Side-chain replacements in a minibinder against a Micrococcales plasmid activator

A loop phenylalanine, accompanied by a methionine on a strand, gives a hydrophobic character to this site on the plasmid replication, integration and excision activator from Micrococcales. All structures here are computed, and each effect is judged from the modelled interface rather than measured.

Target sequence: MSTYAVDSSRQELRATGVIEPAPVWEQTADGKRRPSDAQDRNEQGMPLWLVEVMYASEMFGRQQTVTANVLVPSPAMPALPAFEPVPFEGLSVNVYAPRNGAGVRESWSAEGIKSSGQGQQAQKQQQAEQRRGE

Starting 72-residue minibinder: SKEKIIKFLADVAGKGRSKRRRKQIYNGAASASYKMLIWLAENLANSIDDGETKEIAVESARILRELERAAQ

Predicted complex (target, then binder):
């Protein structure tokens, strides 16, 4: 199991518009795990969110669109414009082999999304791109 | 039209997701810039296996580029 820091300015992860509270997982009487209705929190007590993202990836010489969730602490549900790059801070990916599975799985996390004005900054960038790149 | 393209792209992007998540995706697409919609169309086209659906995604990107140019 290995965790790698990822440069979010070079690996563009674009929001899909789907954001969900990260659930606290609980064990059922039969020993299986299921998500509860409670939202998970980090060690500082900050709520955790699953921010769904898309990014382009090359596999076997072909471009593919990959969907993943990024686990990120935020005091409120992030307000992220869809299909724009998310300015994650402290972006990382954890690569592991699941206990009963074959192959390799990836788990994305971030320490935060840049600044309390992240939505305003993204809106300004979107407006600037529309005005310029149009 | 732009509205029909938005619905198509949101439907493809939301395939297999719950009704709530599909609505979130649609609302995001409806507010996205031409640049973001073109990105979405091209990236979905790369991942679509169905040839007819893939062609519609490619054509959507072409139409969106024409609409973007006309809006400048």
């Amino acid at each position: 199991m290995s965790t790698y820091a990822v440069d979010s300015s070079r690996q563009e992860l674009r929001a899909t518009g789907v954001i969900e509270p990260a659930p606290v997982w609980e064990q059922t009487a039969d020993g299986k795990r299921r998500p509860s209705d409670a939202q998970d929190r980090n060690e500082q007590g900050m709520p955790l969110w699953l921010v769904e993202v898309m990014y382009a990836s090359e596999m076997f010489g072909r471009q593919q669109t990959v969907t993943a969730n990024v686990l990120v602490p935020s005091p409120a549900m992030p307000a992220l414009p869809a299909f724009e790059p998310v300015p994650f801070e402290g972006l990382s990916v954890n690569v592991y082999a699941p206990r009963n599975g074959a192959g390799v799985r990836e788990s994305w996390s971030a320490e935060g999304i840049k600044s309390s004005g992240q939505g305003q900054q993204a809106q300004k960038q979107q407006q600037a791109e529309q005005r310029r790149g149009e | 039209s732009k509205e029909k393209i938005i619905k198509f792209l949101a439907d493809v992007a939301g395939k297999g997701r719950s009704k709530r998540r599909r609505k979130q995706i649609y609302n995001g697409a409806a507010s996205a810039s031409y640049k973001m919609l073109i990105w979405l169309a091209e990236n979905l086209a790369n991942s679509i296996d169905d040839g007819e659906t893939k062609e519609i995604a490619v054509e959507s990107a072409r139409i969106l580029r024409e609409l973007e140019r006309a809006a400048q």

Initially, binder R17, in a loop, pairs with target E52. On binder helix 2, R20 and R21 pair with target E20, while R21, Q24 and I25 rest on target V18. Helix 3 sets M36, W39 and L40 against the patch around target M54 and F83, and N43, N46 and S47 along the strand bearing target Q63 and T65. Each round makes replacements in the working design, the best binder so far.

Round 1 tests R21K+Q24R+W39F+S47A. R21 and Q24 meet target V18, R21 also pairs with target E20, W39 covers target R14 and M54, and S47 hydrogen-bonds to the target T65 backbone. The set is predicted to be harmful and is dropped. The variant cannot be placed reliably, so its contacts offer no explanation.

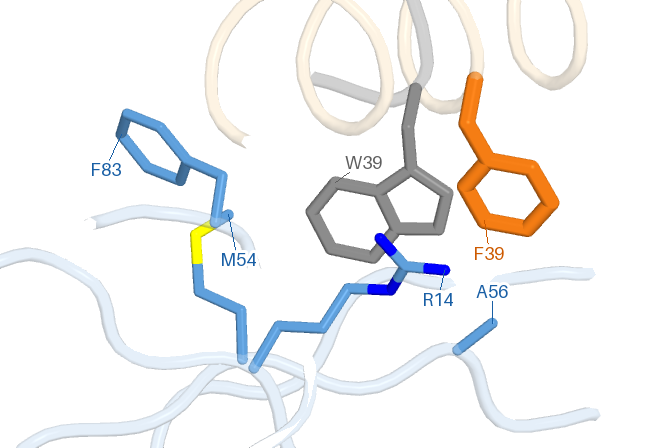
W39F overlaid on the earlier pose near target R14, M54 and F83, with the old side chain gray, the new one orange and target residues blue. In every panel, a dashed line is a polar contact in that particular model; the text goes by what most predictions agree on, which may be fewer bonds.

Round 2 makes R21D+A29P+A32L+E68K. R21 contacts target V18 and E20, A29 in helix 2 and loop residue A32 graze target F83, and E68 in helix 4 has no steady partner. The predicted effect is harmful, and no dependable binding arrangement emerges. Aspartate may repel target E20, and proline may distort helix 2.

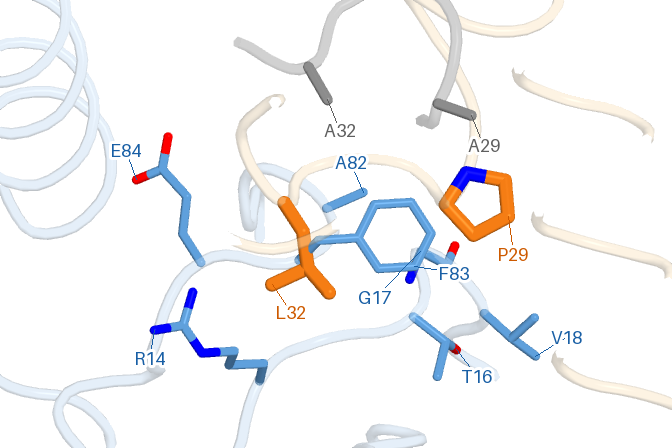
A32L+A29P overlaid on the earlier pose near target A82, F83 and E84.

In round 3, Q24R+W39E+S47H alters the residues facing target V18, target R14 and M54, and the target T65 backbone, respectively. This is predicted to be harmful, leaving the starting design in place. The binder's position becomes uncertain, though glutamate would plausibly cover target M54 poorly compared with tryptophan.

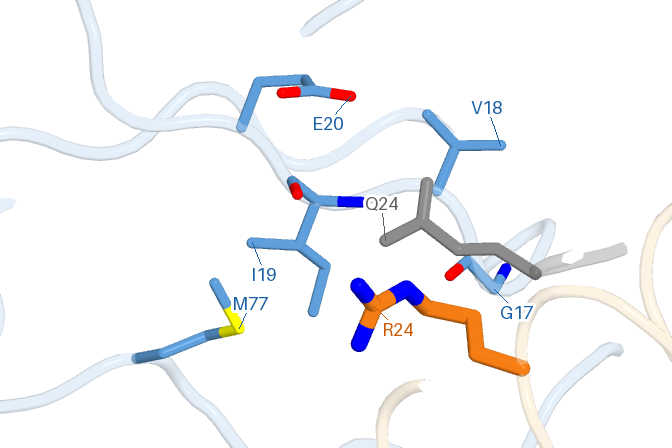
Q24R overlaid on the earlier pose near target V18, I19 and E20.

Round 4 introduces A13L+N43Q+I48T. Neither A13 in helix 1 nor loop residue I48 has a steady contact, while N43 hydrogen-bonds to target T65 through backbone and side chain. Predicted to be very helpful, the combination becomes the working design. L13 reaches target M54 and F83, Q43 keeps the side-chain bond to target T65, and T48 stays off the interface. Binder A29 and A32 settle onto target F83 and binder R21 onto target E20, although S47 loses its hydrogen bond. Leucine's added hydrophobic coverage is a likely contributor, but it is not tested alone.

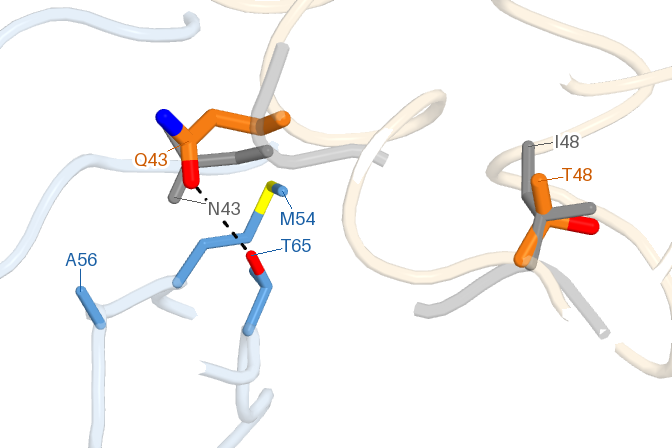
N43Q+I48T with target M54, A56 and T65.

Round 5 applies R17E+R21Y to arginines that form salt bridges with target E52 and E20, respectively. The pair is predicted to be very harmful and is discarded. No reliable complex is obtained; losing positive charges and placing an acid near target E52 probably spoils the charge match.

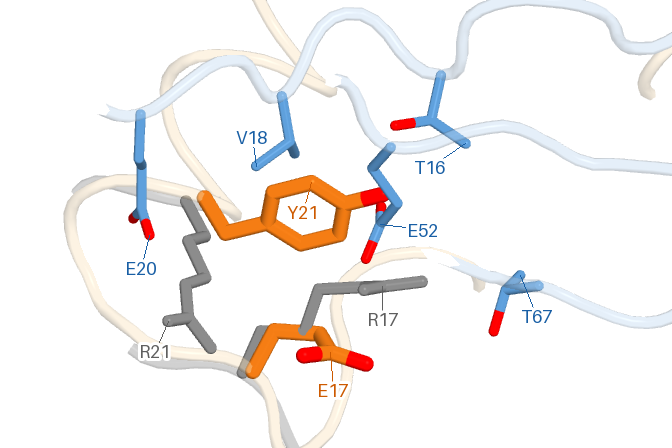
R17E+R21Y overlaid on the earlier pose near target V18, E20 and E52.

Round 6 tries L13M+Q24R. L13 lies against target M54 and F83, and Q24 both touches target V18 and hydrogen-bonds to the target I19 backbone. The prediction is strongly harmful. The binder shifts, M13 trades target F83 for T16 while keeping M54, and R24 only brushes target G17, V18 and I19. Looser packing at either position could be responsible.

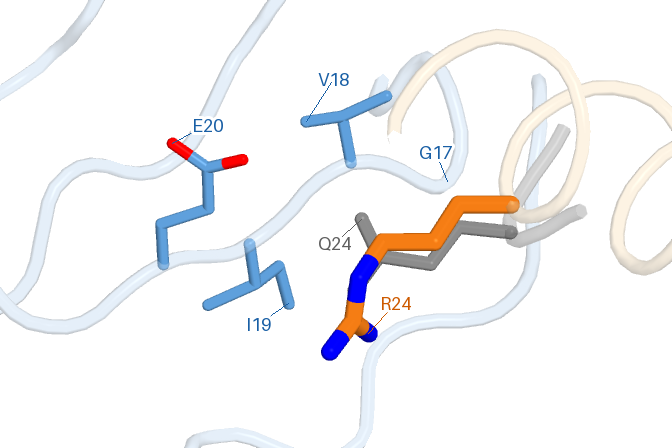
Q24R with target G17, V18, I19 and E20.

Round 7 combines Q24R+W39F, changing the glutamine at target V18 and I19 and the tryptophan now spanning target R14, M54 and F83. This too is predicted to be very harmful, with no trustworthy placement. Every variant carrying R24 has fared worse, suggesting that a long, charged side chain fits badly here, although other replacements always accompany it.

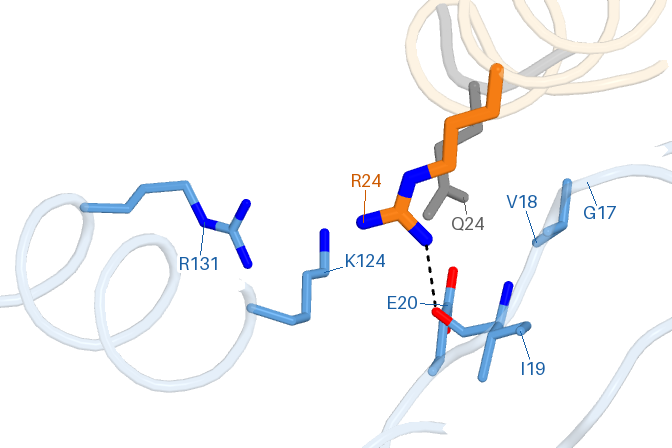
Q24R near target V18, I19 and E20.

In round 8, Q24M+Q43S replaces the glutamines that hydrogen-bond to the target I19 backbone and to target T65. The pair is predicted to be helpful and is carried forward. M24 rests on target V18 without the hydrogen bond, and S43 engages target T65 through both backbone and side chain. Binder R20 regains its salt bridge to target E20, while binder A32 eases off target F83. Methionine may suit the nonpolar valine, but the serine could equally account for the gain.

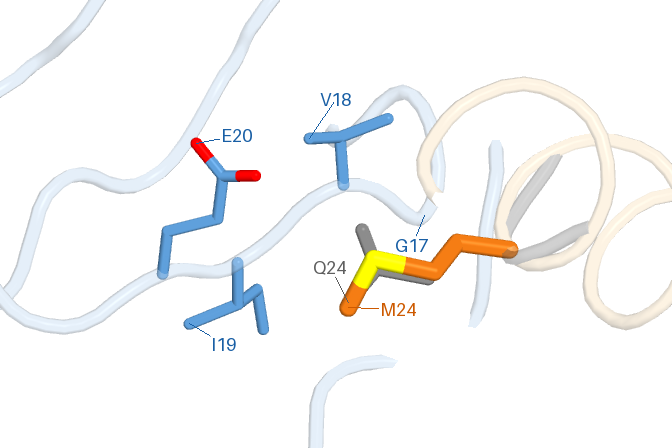
Q24M with target G17, V18, I19 and E20.

Round 9 tests S1E+G28A+M36G+S43M. Terminal S1 has no steady contact, G28 in helix 2 skims target A82 and F83, M36 lies on target F83 and E84, and S43 bonds to target T65. The set is predicted to be harmless but brings no gain and is not kept. E1 remains free, A28 and G36 touch the target lightly, and M43 leans on target T65. Binder A32 now meets target F83 and binder S33 hydrogen-bonds to target E84, perhaps offsetting what is lost.

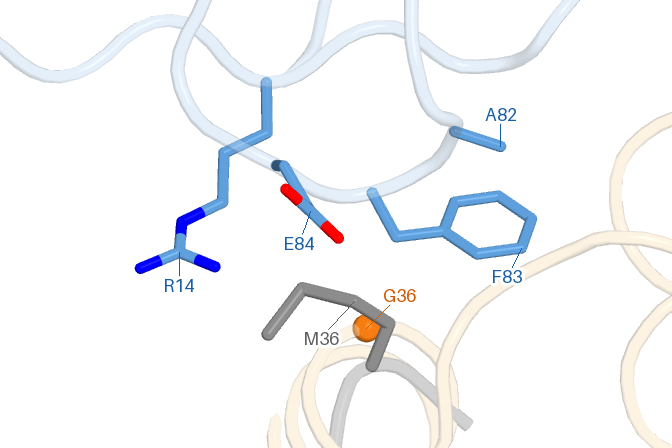
M36G with target R14, A82, F83 and E84.

Round 10 makes A29V+S43Q+L67M. A29 touches target F83, S43 bonds to target T65, and L67 in helix 4 has no lasting target contact. A harmful effect is predicted, so the working design stands. V29 and Q43 preserve their predecessors' interactions, M67 adds none, and binder A32 gains target F83; the contacts do not explain the decline.

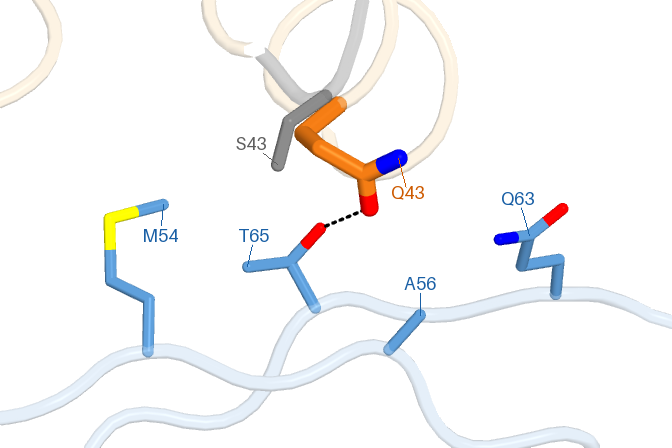
S43Q with target M54, A56, Q63 and T65.

In round 11, R20V+L40R changes a salt-bridge partner of target E20 and the leucine on target M54 and F83. The replacements are predicted to be very harmful, and the binding geometry is unresolved. Plausibly, they remove charge where the target welcomes it and add charge where the surface is nonpolar.

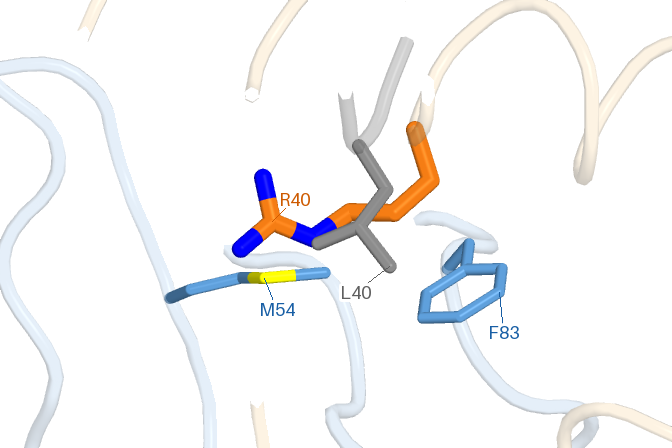
L40R with target M54 and F83.

Round 12 introduces R17E+L40I+S43A. R17 pairs with target E52, L40 sits on target M54 and F83, and S43 bonds to target T65. Again the predicted result is very harmful, without a credible placement. Charge reversal, shared with round 5, is one suspect, though isoleucine's different branching and the missing serine hydroxyl may also matter.

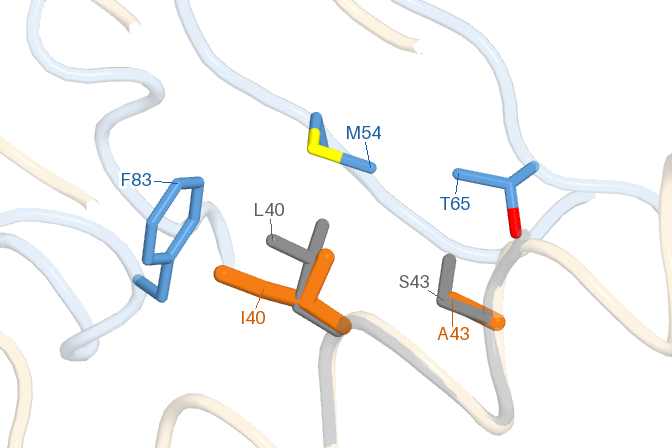
L40I+S43A overlaid on the earlier pose near target M54, T65 and F83.

Round 13 tries A32S+M36L+L40V+N46T. A32 lightly touches target A82 and F83, as N46 does target Q63; M36 covers target F83 and E84, and L40 covers target M54 and F83. Together these are predicted to be very harmful. S32, L36 and T46 keep similar contacts, but V40 no longer reaches target M54, and binder W39 loses target F83. Valine may be too short to fill this patch.

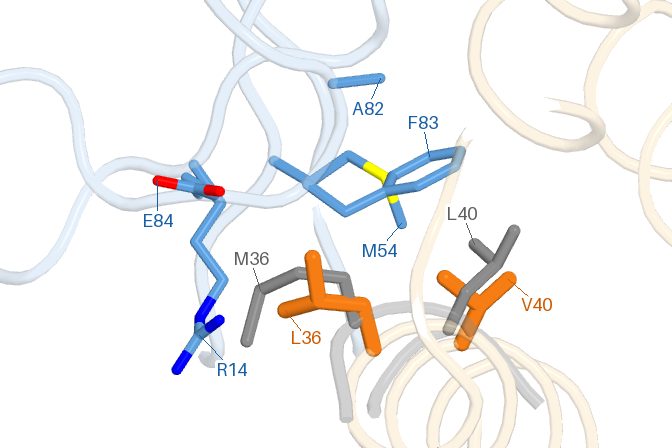
M36L+L40V with target R14, M54, F83 and E84.

Round 14 applies G28A+M36G+L40F+S43Q. G28 grazes target A82 and F83, M36 meets target F83 and E84, L40 meets target M54 and F83, and S43 bonds to target T65. The set is predicted to be helpful and gives the next working design. A28 nestles against target A82 with a hydrogen bond between backbones, G36 makes only glancing contact, and F40 spans target M54 and F83. Q43 touches target A56 and hydrogen-bonds to target T65 and the Q64 backbone.

Nearby, target F83 gains binder A32 but loses binder L13 and W39. L13 picks up target T16, the S33 backbone bonds to target E84, and R21 packs less closely on target E20. Since G28A+M36G and S43Q appeared earlier in sets that brought no gain, the larger ring at position 40 is an appealing explanation, though it may depend on its companions.

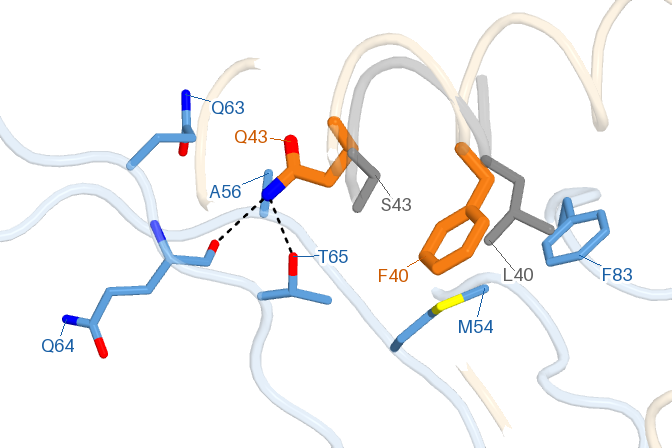
L40F+S43Q near target M54, A56, Q64, T65 and F83, with the old binder overlaid on the new pose.

Round 15 tests S1E+M24Q+A28G+S31A. S1 has no partner, M24 contacts target V18 and I19, A28 engages target A82, and S31 in helix 2 brushes target P81. The changes are predicted to be harmless, with no advantage, and are not adopted. Q24 keeps target V18 and bonds to the target I19 backbone, G28 retains the backbone bond but not the packing, and A31 rests on target P81. These small exchanges may cancel out.

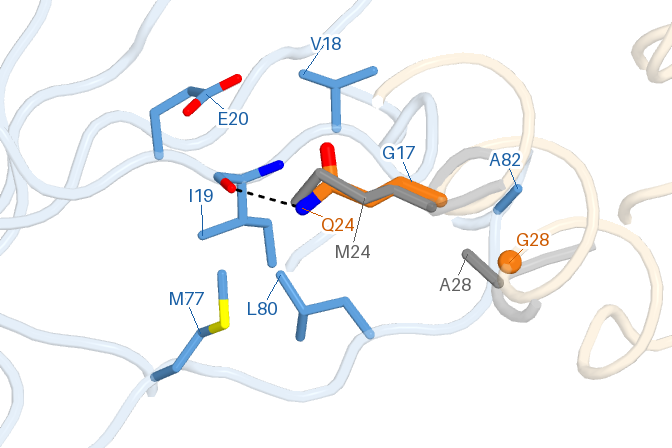
M24Q+A28G with target V18, I19 and A82.

In round 16, N27Y+N46Q changes a helix 2 asparagine with no steady contact and a helix 3 asparagine lying against target Q63. The predicted effect is neutral, and the working design is unchanged. Y27 finds no partner and Q46 keeps the same one, which probably explains the tolerance, although binder S31 now sits against target P81.

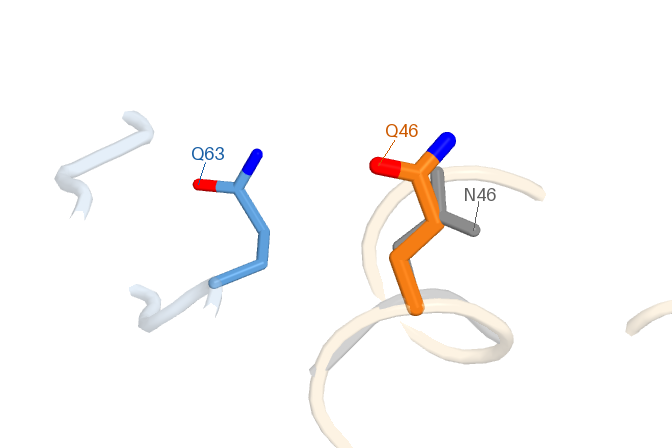
N46Q with target Q63.

Round 17 makes R20P+S31A+W39N+Q43P. R20 pairs with target E20, S31 skims target P81, W39 covers target R14 and M54, and Q43 engages target A56, Q64 and T65. The combination is predicted to be very harmful. Neither proline holds a contact, and N39 keeps only target R14. Binder M24 loses target I19, and binder N46 and S47 lose target Q63. New packing of A31 on target P81 and A28 on target G17 apparently cannot compensate, and the prolines may also disturb their helices.

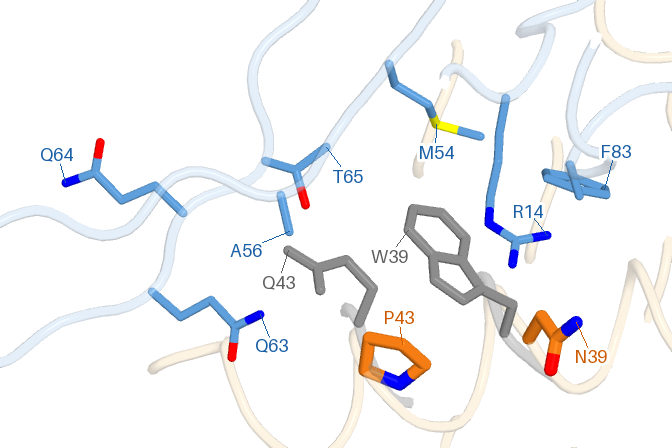
W39N+Q43P with target R14, M54, A56, Q64 and T65.

The best design overall comes from round 14. It carries A13L+Q24M+G28A+M36G+L40F+N43Q+I48T, has a confidently modelled interface, and is predicted to be far better than the start.

Final sequence: SKEKIIKFLADVLGKGRSKRRRKMIYNAAASASYKGLIWFAEQLANSTDDGETKEIAVESARILRELERAAQ

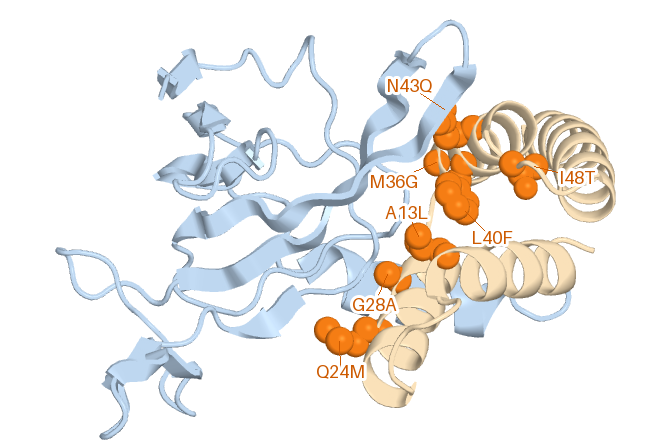
The whole final complex, with the target pale blue, the binder pale orange and side chains that differ from the start as orange spheres.

The predictions favor generous hydrophobic coverage of target M54 and F83: binder L13, W39 and F40 on the methionine, and binder A29, A32, L37 and F40 around the phenylalanine. They also favor arginines at binder positions 17, 20 and 21, facing target E52 and E20. Target V18 is served by binder I25 and methionine or glutamine at position 24, while alanine or glycine at position 28 permits a backbone bond to target A82. Position 43 accepts several side chains depending on context, with glutamine bonding to target Q64 and T65 in the best design. Binder S33 and D49 add polar links to target E84 and R62, respectively.

Because replacements always come in groups, individual preferences remain inferences. With that caution, the predictions argue against acids at binder positions 17 and 21, arginine at 24, smaller substitutes for tryptophan at 39, charged or beta-branched residues at 40, and proline within the helices that face the target.